Client: A tyrosine on one of the target's strands stands out at this site, among hydrophobic side chains and polar loops. The protein is the Activator of Hsp90 ATPase homolog 1-like protein from the Chryseobacterium group.

Target sequence: METIKIDITILAPASKVWELYTQSAHIAKWNVVDNRWKCGASNVDFREGGEFKNTMSLKDGSYSFDYAGTFESIVPGQKIIYRTKDGRTVVVDFETIDPTTTRISQDIEPDKLNSFESQRQEYYNILNNFHKYVENH

Starting minibinder: VIEPKTLRIPVAALALSWVLYGLRQELPGDEEEFERVAAAIFAALENAGPDETIEIPYVVRRRRN

Co-folded model of the target and the binder:
Amino acid sequence: METIKIDITILAPASKVWELYTQSAHIAKWNVVDNRWKCGASNVDFREGGEFKNTMSLKDGSYSFDYAGTFESIVPGQKIIYRTKDGRTVVVDFETIDPTTTRISQDIEPDKLNSFESQRQEYYNILNNFHKYVENH
Amino acid sequence: VIEPKTLRIPVAALALSWVLYGLRQELPGDEEEFERVAAAIFAALENAGPDETIEIPYVVRRRRN
């Protein structure tokens, strides 16, 4: 099965990248495709078998939905595997390049209806928002 | 119970993967309606300019017990 593979290198220690990626207060700030969207609420039970739910909304109020799933595997500071409610798996890896530099990578099972490249760009935009968020906090 | 709804999304704000995800969760077990709405989205986007809003009517069928 072909998966979407994206990564970004962040000028921050791995512990900071991990903290800002996994805590709901931070997720609610960076987890958008672009500035027309907002994450109004993030509820995260961050443990293996725990559930997450992020409420995604257009700022103009025209559309809203819950992005939800379950954490299948957590290797602290290194790897997260989660499965979305529509049955797609996402693998997130955190690699320490040096004490102040971390590479975050995602391996994402694609939706079958949307084009591969369109999906890759949408996920990359979110990852890049995370990158900017980390470097400004 | 049949609940009519309208999917209304500005083209410039369309995150297609998110919209398809949300629709699938809203229409559980109603693959026919999901596929119809998805096809309507793709058809609307073929002709929509970035300043337009797509509007697609659909129905949510809730089970009664």

How should I read the comparisons?

Consultant: The structures and the changes in binding are all computed, not measured. That tyrosine is target Y63. Each mutant carries replacements in the binder and is compared with the design it is made from, the best so far, called the reference.

Client: Take A13H, S17F, L23R and R24Q. Binder loop residue A13 meets target R36 and W37. In the binder's first helix, S17 hydrogen-bonds to target N114 and E122, while L23 and R24 make only glancing contact.

Consultant: This mutant comes out far behind in the prediction, with no reliable placement on the target. Phenylalanine cannot make serine's side-chain hydrogen bonds, a plausible cause, though all four replacements remain suspects.

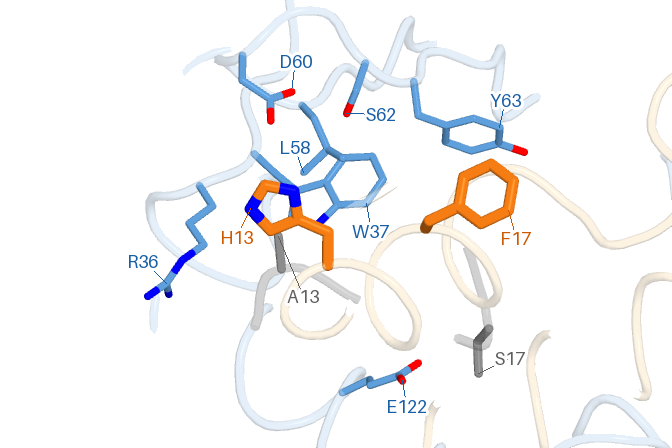
S17F and A13H laid onto the earlier pose near target R36, W37 and E122, with old side chains gray, new ones orange and target residues blue. These views use one predicted model apiece and draw its polar contacts as dashes; the description keeps to bonds found in a majority of the models.

Client: What about L7F with A13T? L7, on the binder's first strand, lies against target Y63, and A13 against target R36.

Consultant: Predicted binding is weaker. The bound arrangement is uncertain, so contacts cannot tell us which replacement matters.

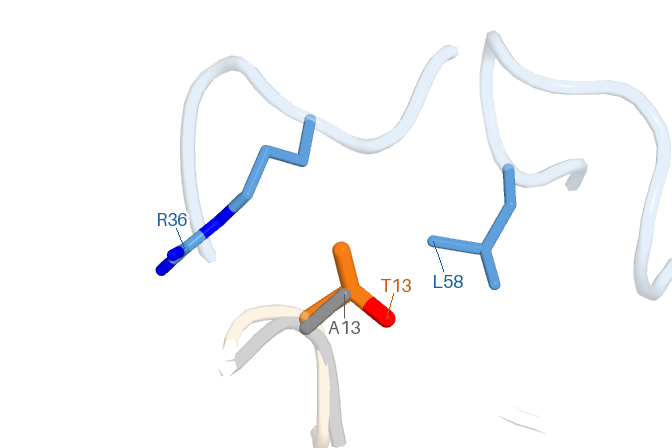
A13T beside target R36 and L58.

Client: And R8K, S17N, L20K and Q25S? Besides S17's bonds, these involve R8's backbone bond to target S62, Q25's contact with target K85, and L20's light touch on target D111, L113 and N114.

Consultant: The mutant is predicted to bind worse and has no dependable pose. Asparagine is polar but longer than serine, so it may misalign those hydrogen bonds, although its effect is not isolated.

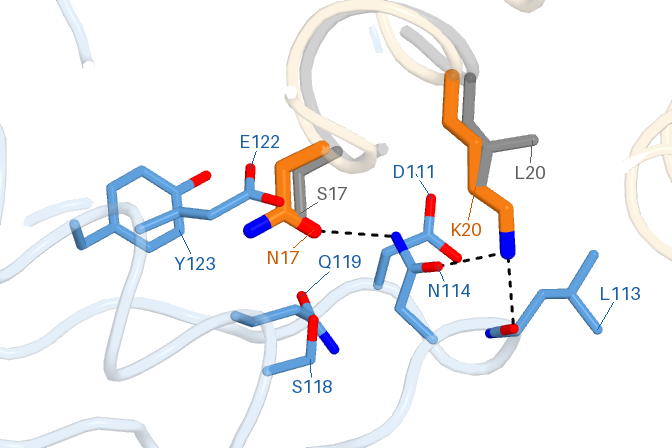
S17N and L20K near target D111, L113, N114 and E122.

Client: Suppose we pair V19M with L20Y. Binder V19 rests on target Y63 and bonds to it through the backbone, while L20 skims the target's L113 loop.

Consultant: The pair falls behind in the prediction. Two larger neighbours might crowd the helix face, but there is no trustworthy pose to show it.

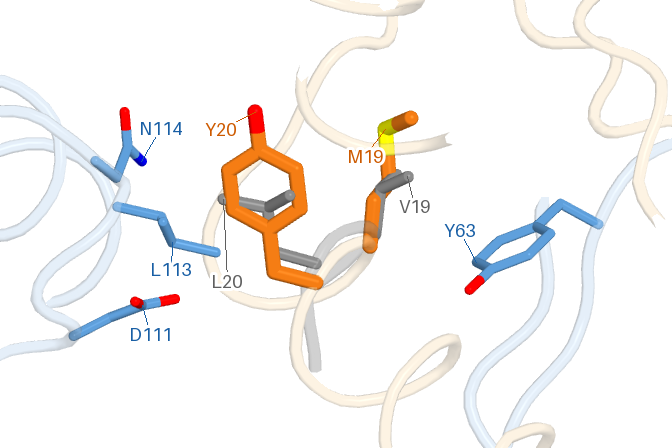
V19M and L20Y with target Y63, L113 and N114.

Client: How do W18G and V19S fare? Binder W18 sits against target V33, F65 and I126, next to V19 on target Y63.

Consultant: Predicted binding is weaker, and the placement is unresolved. Both replacements remove hydrophobic surface, and glycine tends to loosen a helix, so either effect could contribute.

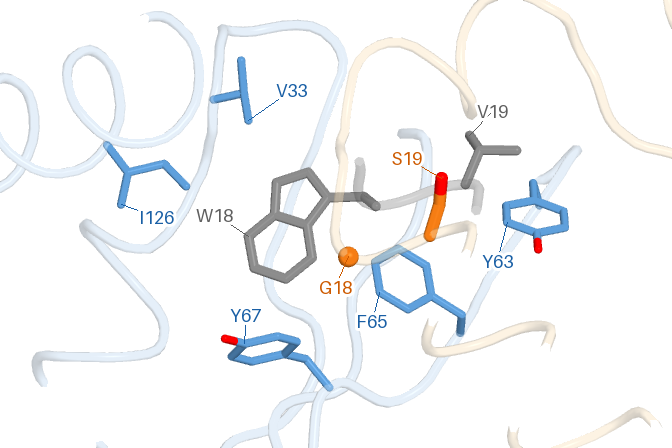
W18G and V19S among target V33, Y63, F65 and I126.

Client: Then V19Y and G22A? V19 contacts target Y63, and G22, a helical turn along, just grazes target Y63 and F65.

Consultant: This one is predicted to bind better and becomes the reference. Binder Y19 reaches target W37 as well as Y63, and A22 settles on target F65. Binder L20 gains contact with target N114, although I9 leaves target Y63. Fuller packing against the aromatic patch probably helps, as may alanine's preference for helices.

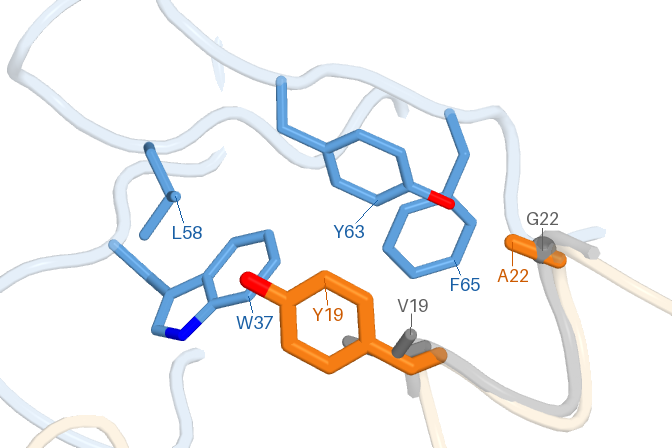
V19Y and G22A with target W37, L58, Y63 and F65.

Client: From there, consider A12Q, L16Q, L20S and A22M. A12 brushes target D34 and R36, L16 and L20 lean on target N114, and A22 on target F65. L16's backbone also bonds to target E122.

Consultant: Predicted binding is much weaker, with no credible pose. Making two leucines polar may strip away packing, and methionine may not fit where alanine does.

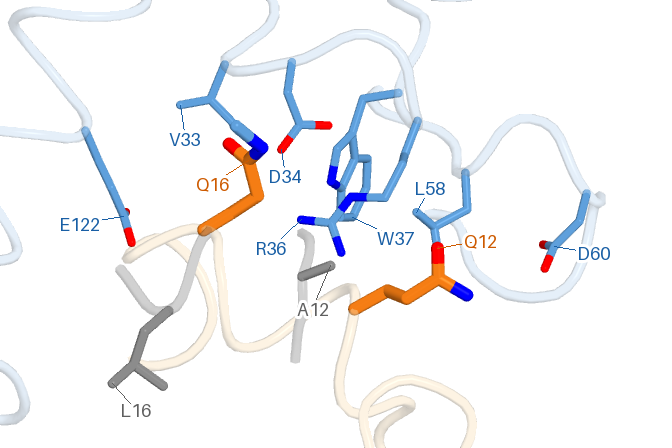
L16Q and A12Q near target V33, D34, R36 and E122.

Client: What of L14T and F42Y? Binder loop residue L14 hardly reaches target V33, D34 and E122, and F42, in the second helix, rests on target L113.

Consultant: They come out behind in the prediction. T14 hydrogen-bonds to target D34, and Y42 to target N114 and the L113 backbone, while binder P10 loses target L58. New hydrogen bonds may not repay the cost of taking polar groups out of water.

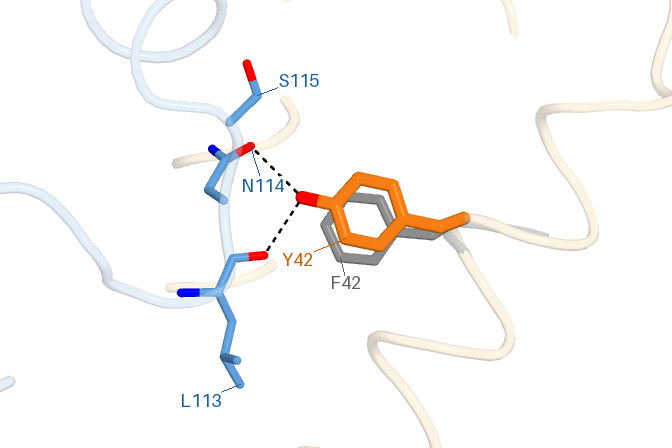
F42Y beside target L113, N114 and S115.

Client: And F42Y with L7F, where the old residues touch target L113 and Y63 respectively?

Consultant: That mutant is also predicted to bind worse. F7 keeps the contact with target Y63 and Y42 bonds to target N114, so the contacts leave the decline unexplained.

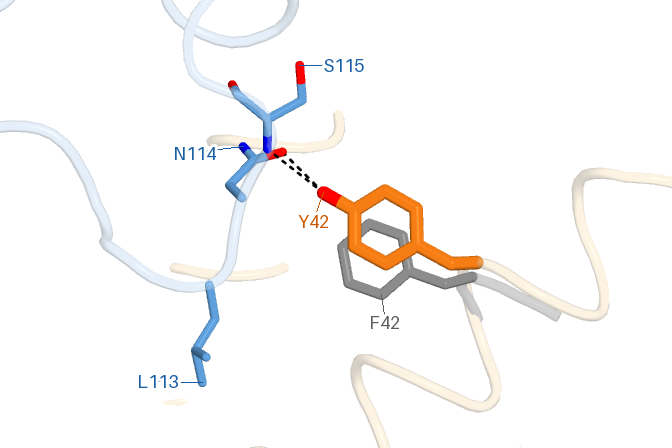
F42Y with target L113, N114 and S115.

Client: Try A15G and G49D, both in binder loops. A15 lies against target V33 and W37, and G49 has no lasting contact.

Consultant: Predicted binding is about unchanged, so the reference stays. G15's backbone bonds to target E122 and binder L14's to target R36, but some packing on target L58, N114 and K85 goes. The gains and losses may cancel.

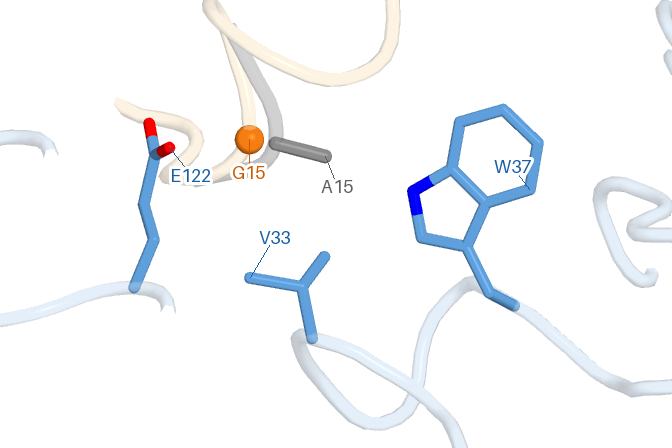
A15G near target V33, W37 and E122.

Client: What happens with L14R and L20E? L14 is at the fringe near target D34, and L20 rests on target N114.

Consultant: The prediction puts this mutant far behind. R14 finds no stable partner. E20 bonds to the backbone of target L113 and N114, but sits close to target D111. Repulsion between those carboxylates is a likely contributor.

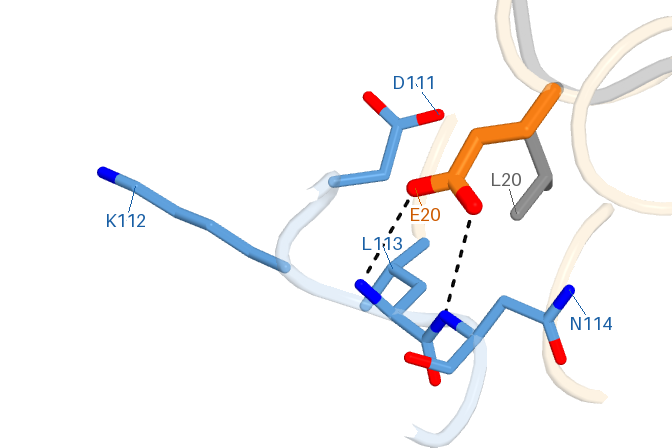
L20E beside target D111, K112, L113 and N114.

Client: How about A15G with E46R? A15 touches target V33 and W37, while E46, in the binder's second helix, makes no consistent contact.

Consultant: Predicted binding is stronger, and both replacements enter the reference. G15's backbone bonds to target E122, and binder P10 and L14 gain contacts with target R36. Glycine may let the loop settle, but it gives no net gain alongside G49D. Neither D49 nor R46 holds the target, so direct contacts do not explain the difference.

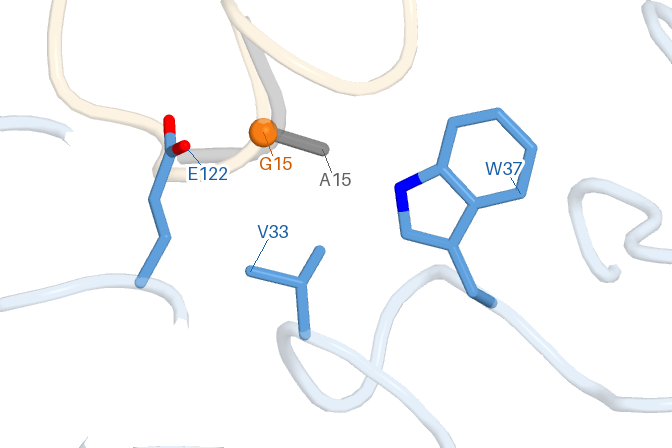
A15G with target V33, W37 and E122.

Client: Now A13P, W18F, P28E and N47D. A13 touches target R36, and W18 nestles among target V32, V33, W37, M56, F65 and I126. The other two have no regular partners.

Consultant: This mutant is predicted to bind worse. P13 still meets target R36. F18 keeps target V33 and I126 but trades the rest for Y67, E122 and Y123. The smaller ring probably fills the pocket less well, though the other replacements may contribute.

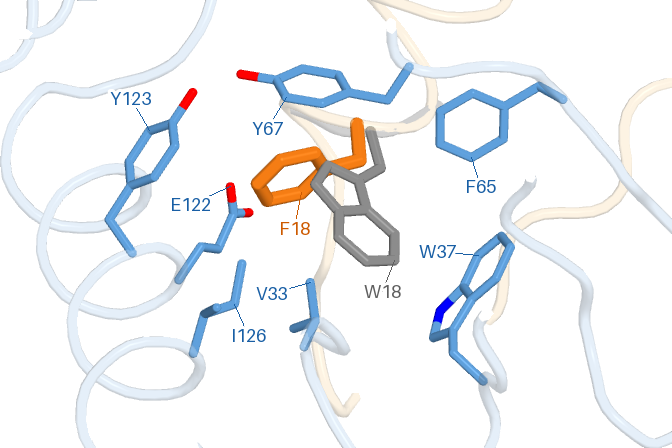
W18F among target V33, W37, F65, Y67, Y123 and I126.

Client: And A13F with E26K? A13 lies on target R36, and E26, in the binder's first helix, hydrogen-bonds to target Y63.

Consultant: It comes out behind in the prediction. Both new residues touch the same partners, but K26 lacks the hydrogen bond, and binder P10 and L14 lose their contacts with target R36. The lost bond or a displaced loop could be responsible.

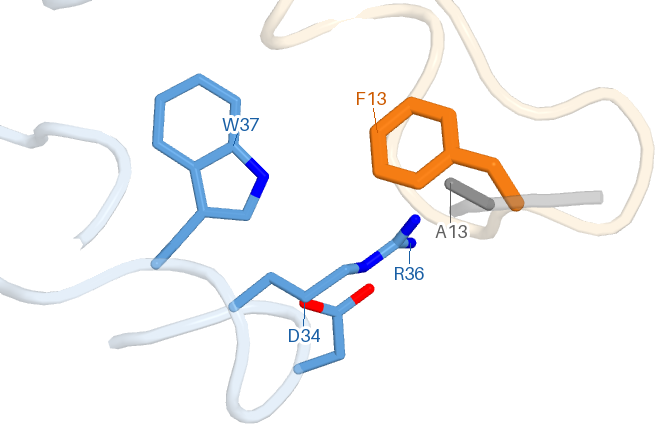
A13F beside target D34, R36 and W37.

Client: What do L16K and L20I do? L16 contacts target N114 and E122, while L20 now only skirts the target's L113 loop.

Consultant: Predicted binding is far weaker, and no clear pose emerges. Position 16 may need leucine's nonpolar surface, though isoleucine's branching could also disturb the helix.

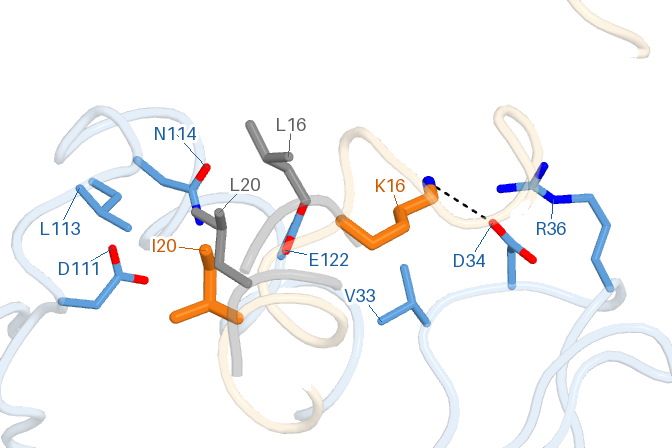
L16K and L20I near target L113, N114 and E122.

Client: Consider E26D and F34D. E26 bonds to target Y63, and F34, in the binder's second helix, covers target L113.

Consultant: The mutant is predicted to bind much worse and cannot be placed reliably. Aspartate at 34 swaps a hydrophobic contact for a charge, and at 26 it may be too short to reach. Either could also weaken its helix.

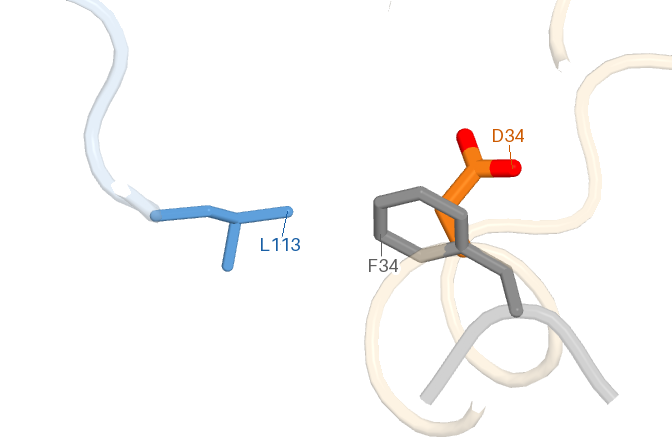
F34D next to target L113.

Client: What about L7F with L14T? L7 touches target Y63. L14 now lies against target V33, E122 and N125, with a backbone bond to target R36.

Consultant: This pair comes out ahead in the prediction and is carried forward. F7 stays on target Y63, which gains a backbone bond with binder R8, and T14 bonds to target D34. Binder Y21 gains a bond to target D111, while G15 loses its bond to target E122. Aromatic packing and a hydroxyl facing an acid may help, but both replacements also appear in mutants predicted to bind worse, so any benefit seems to depend on the surrounding sequence.

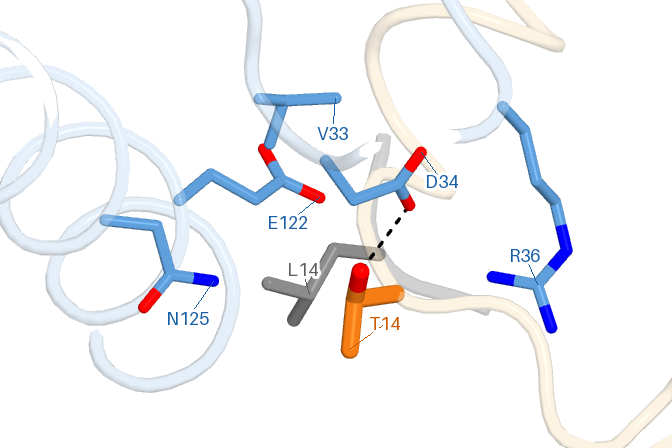
L14T among target V33, D34, R36, E122 and N125.

Client: And L16N with R24L? L16 still contacts target N114 and E122, and R24 scarcely reaches target L113.

Consultant: Predicted binding is much weaker. The binder shifts, with N16 bonding to target D34 and L24 resting on target D86. Binder T14 loses target D34, and F7 and R8 lose target Y63. Asparagine may compete for threonine's partner, and the result fits the other mutants with a polar residue at 16.

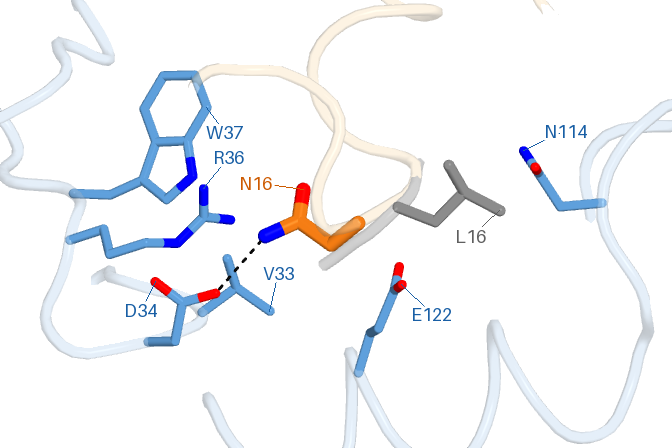
L16N near target D34, N114 and E122.

Client: How do P28E, A38L, A40E and F42Y compare? Only F42 has a persistent contact, now with target N114.

Consultant: The mutant is predicted to bind better and becomes the reference. Y42 bonds to target N114 and the L113 backbone, L38 brushes target L113, and binder Q25 gains a bond to the backbone of target D66. Neither glutamate engages the target steadily. Since earlier F42Y mutants fall behind in the prediction, the tyrosine may pay off only in this setting, or its companions may supply the gain.

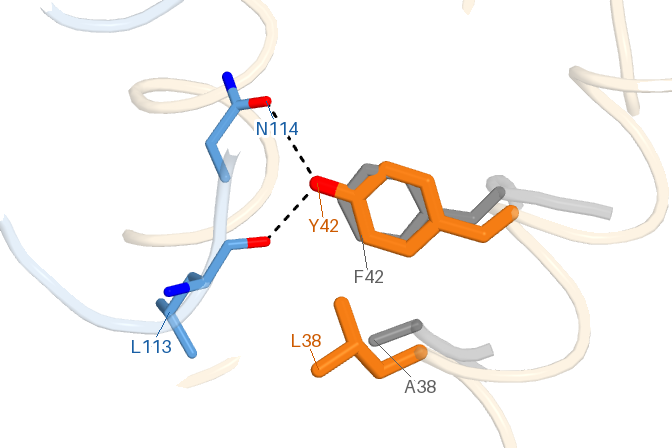
F42Y and A38L beside target L113 and N114.

Client: Which design is best overall?

Consultant: That one, with far stronger predicted binding than the start and a confidently modelled interface. It carries L7F, L14T, A15G, V19Y, G22A, P28E, A38L, A40E, F42Y and E46R.

Final sequence: VIEPKTFRIPVAATGLSWYLYALRQELEGDEEEFERVLAEIYAALRNAGPDETIEIPYVVRRRRN

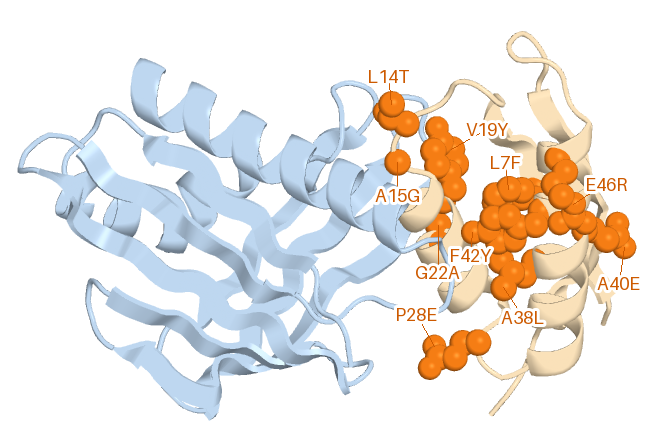
The final complex, with the target pale blue, the binder pale orange and side chains that differ from the start as orange spheres.

Client: So what does this target want from a binder?

Consultant: The predictions favor a first helix with large aromatics and a small neighbour: W18 in the pocket around target V33, W37, F65 and I126, Y19 against target W37, L58 and Y63, and A22 over target Y63 and F65. Binder F7 also covers target Y63, while L20, Y21 and F34 offer hydrophobic surface to target L113.

Around that core, they favor hydroxyl groups with partners: binder S17 with target N114 and E122, Y21 with target D111 and, depending on context, T14 with target D34 and Y42 with target N114.

They disfavor mutants that shrink binder W18, enlarge S17, make L16 polar, or put an acid at 20 or 34, and every mutant replacing A13 falls behind. Because the replacements come in groups, these preferences are inferences, and a replacement from a losing combination can still belong in a winning one.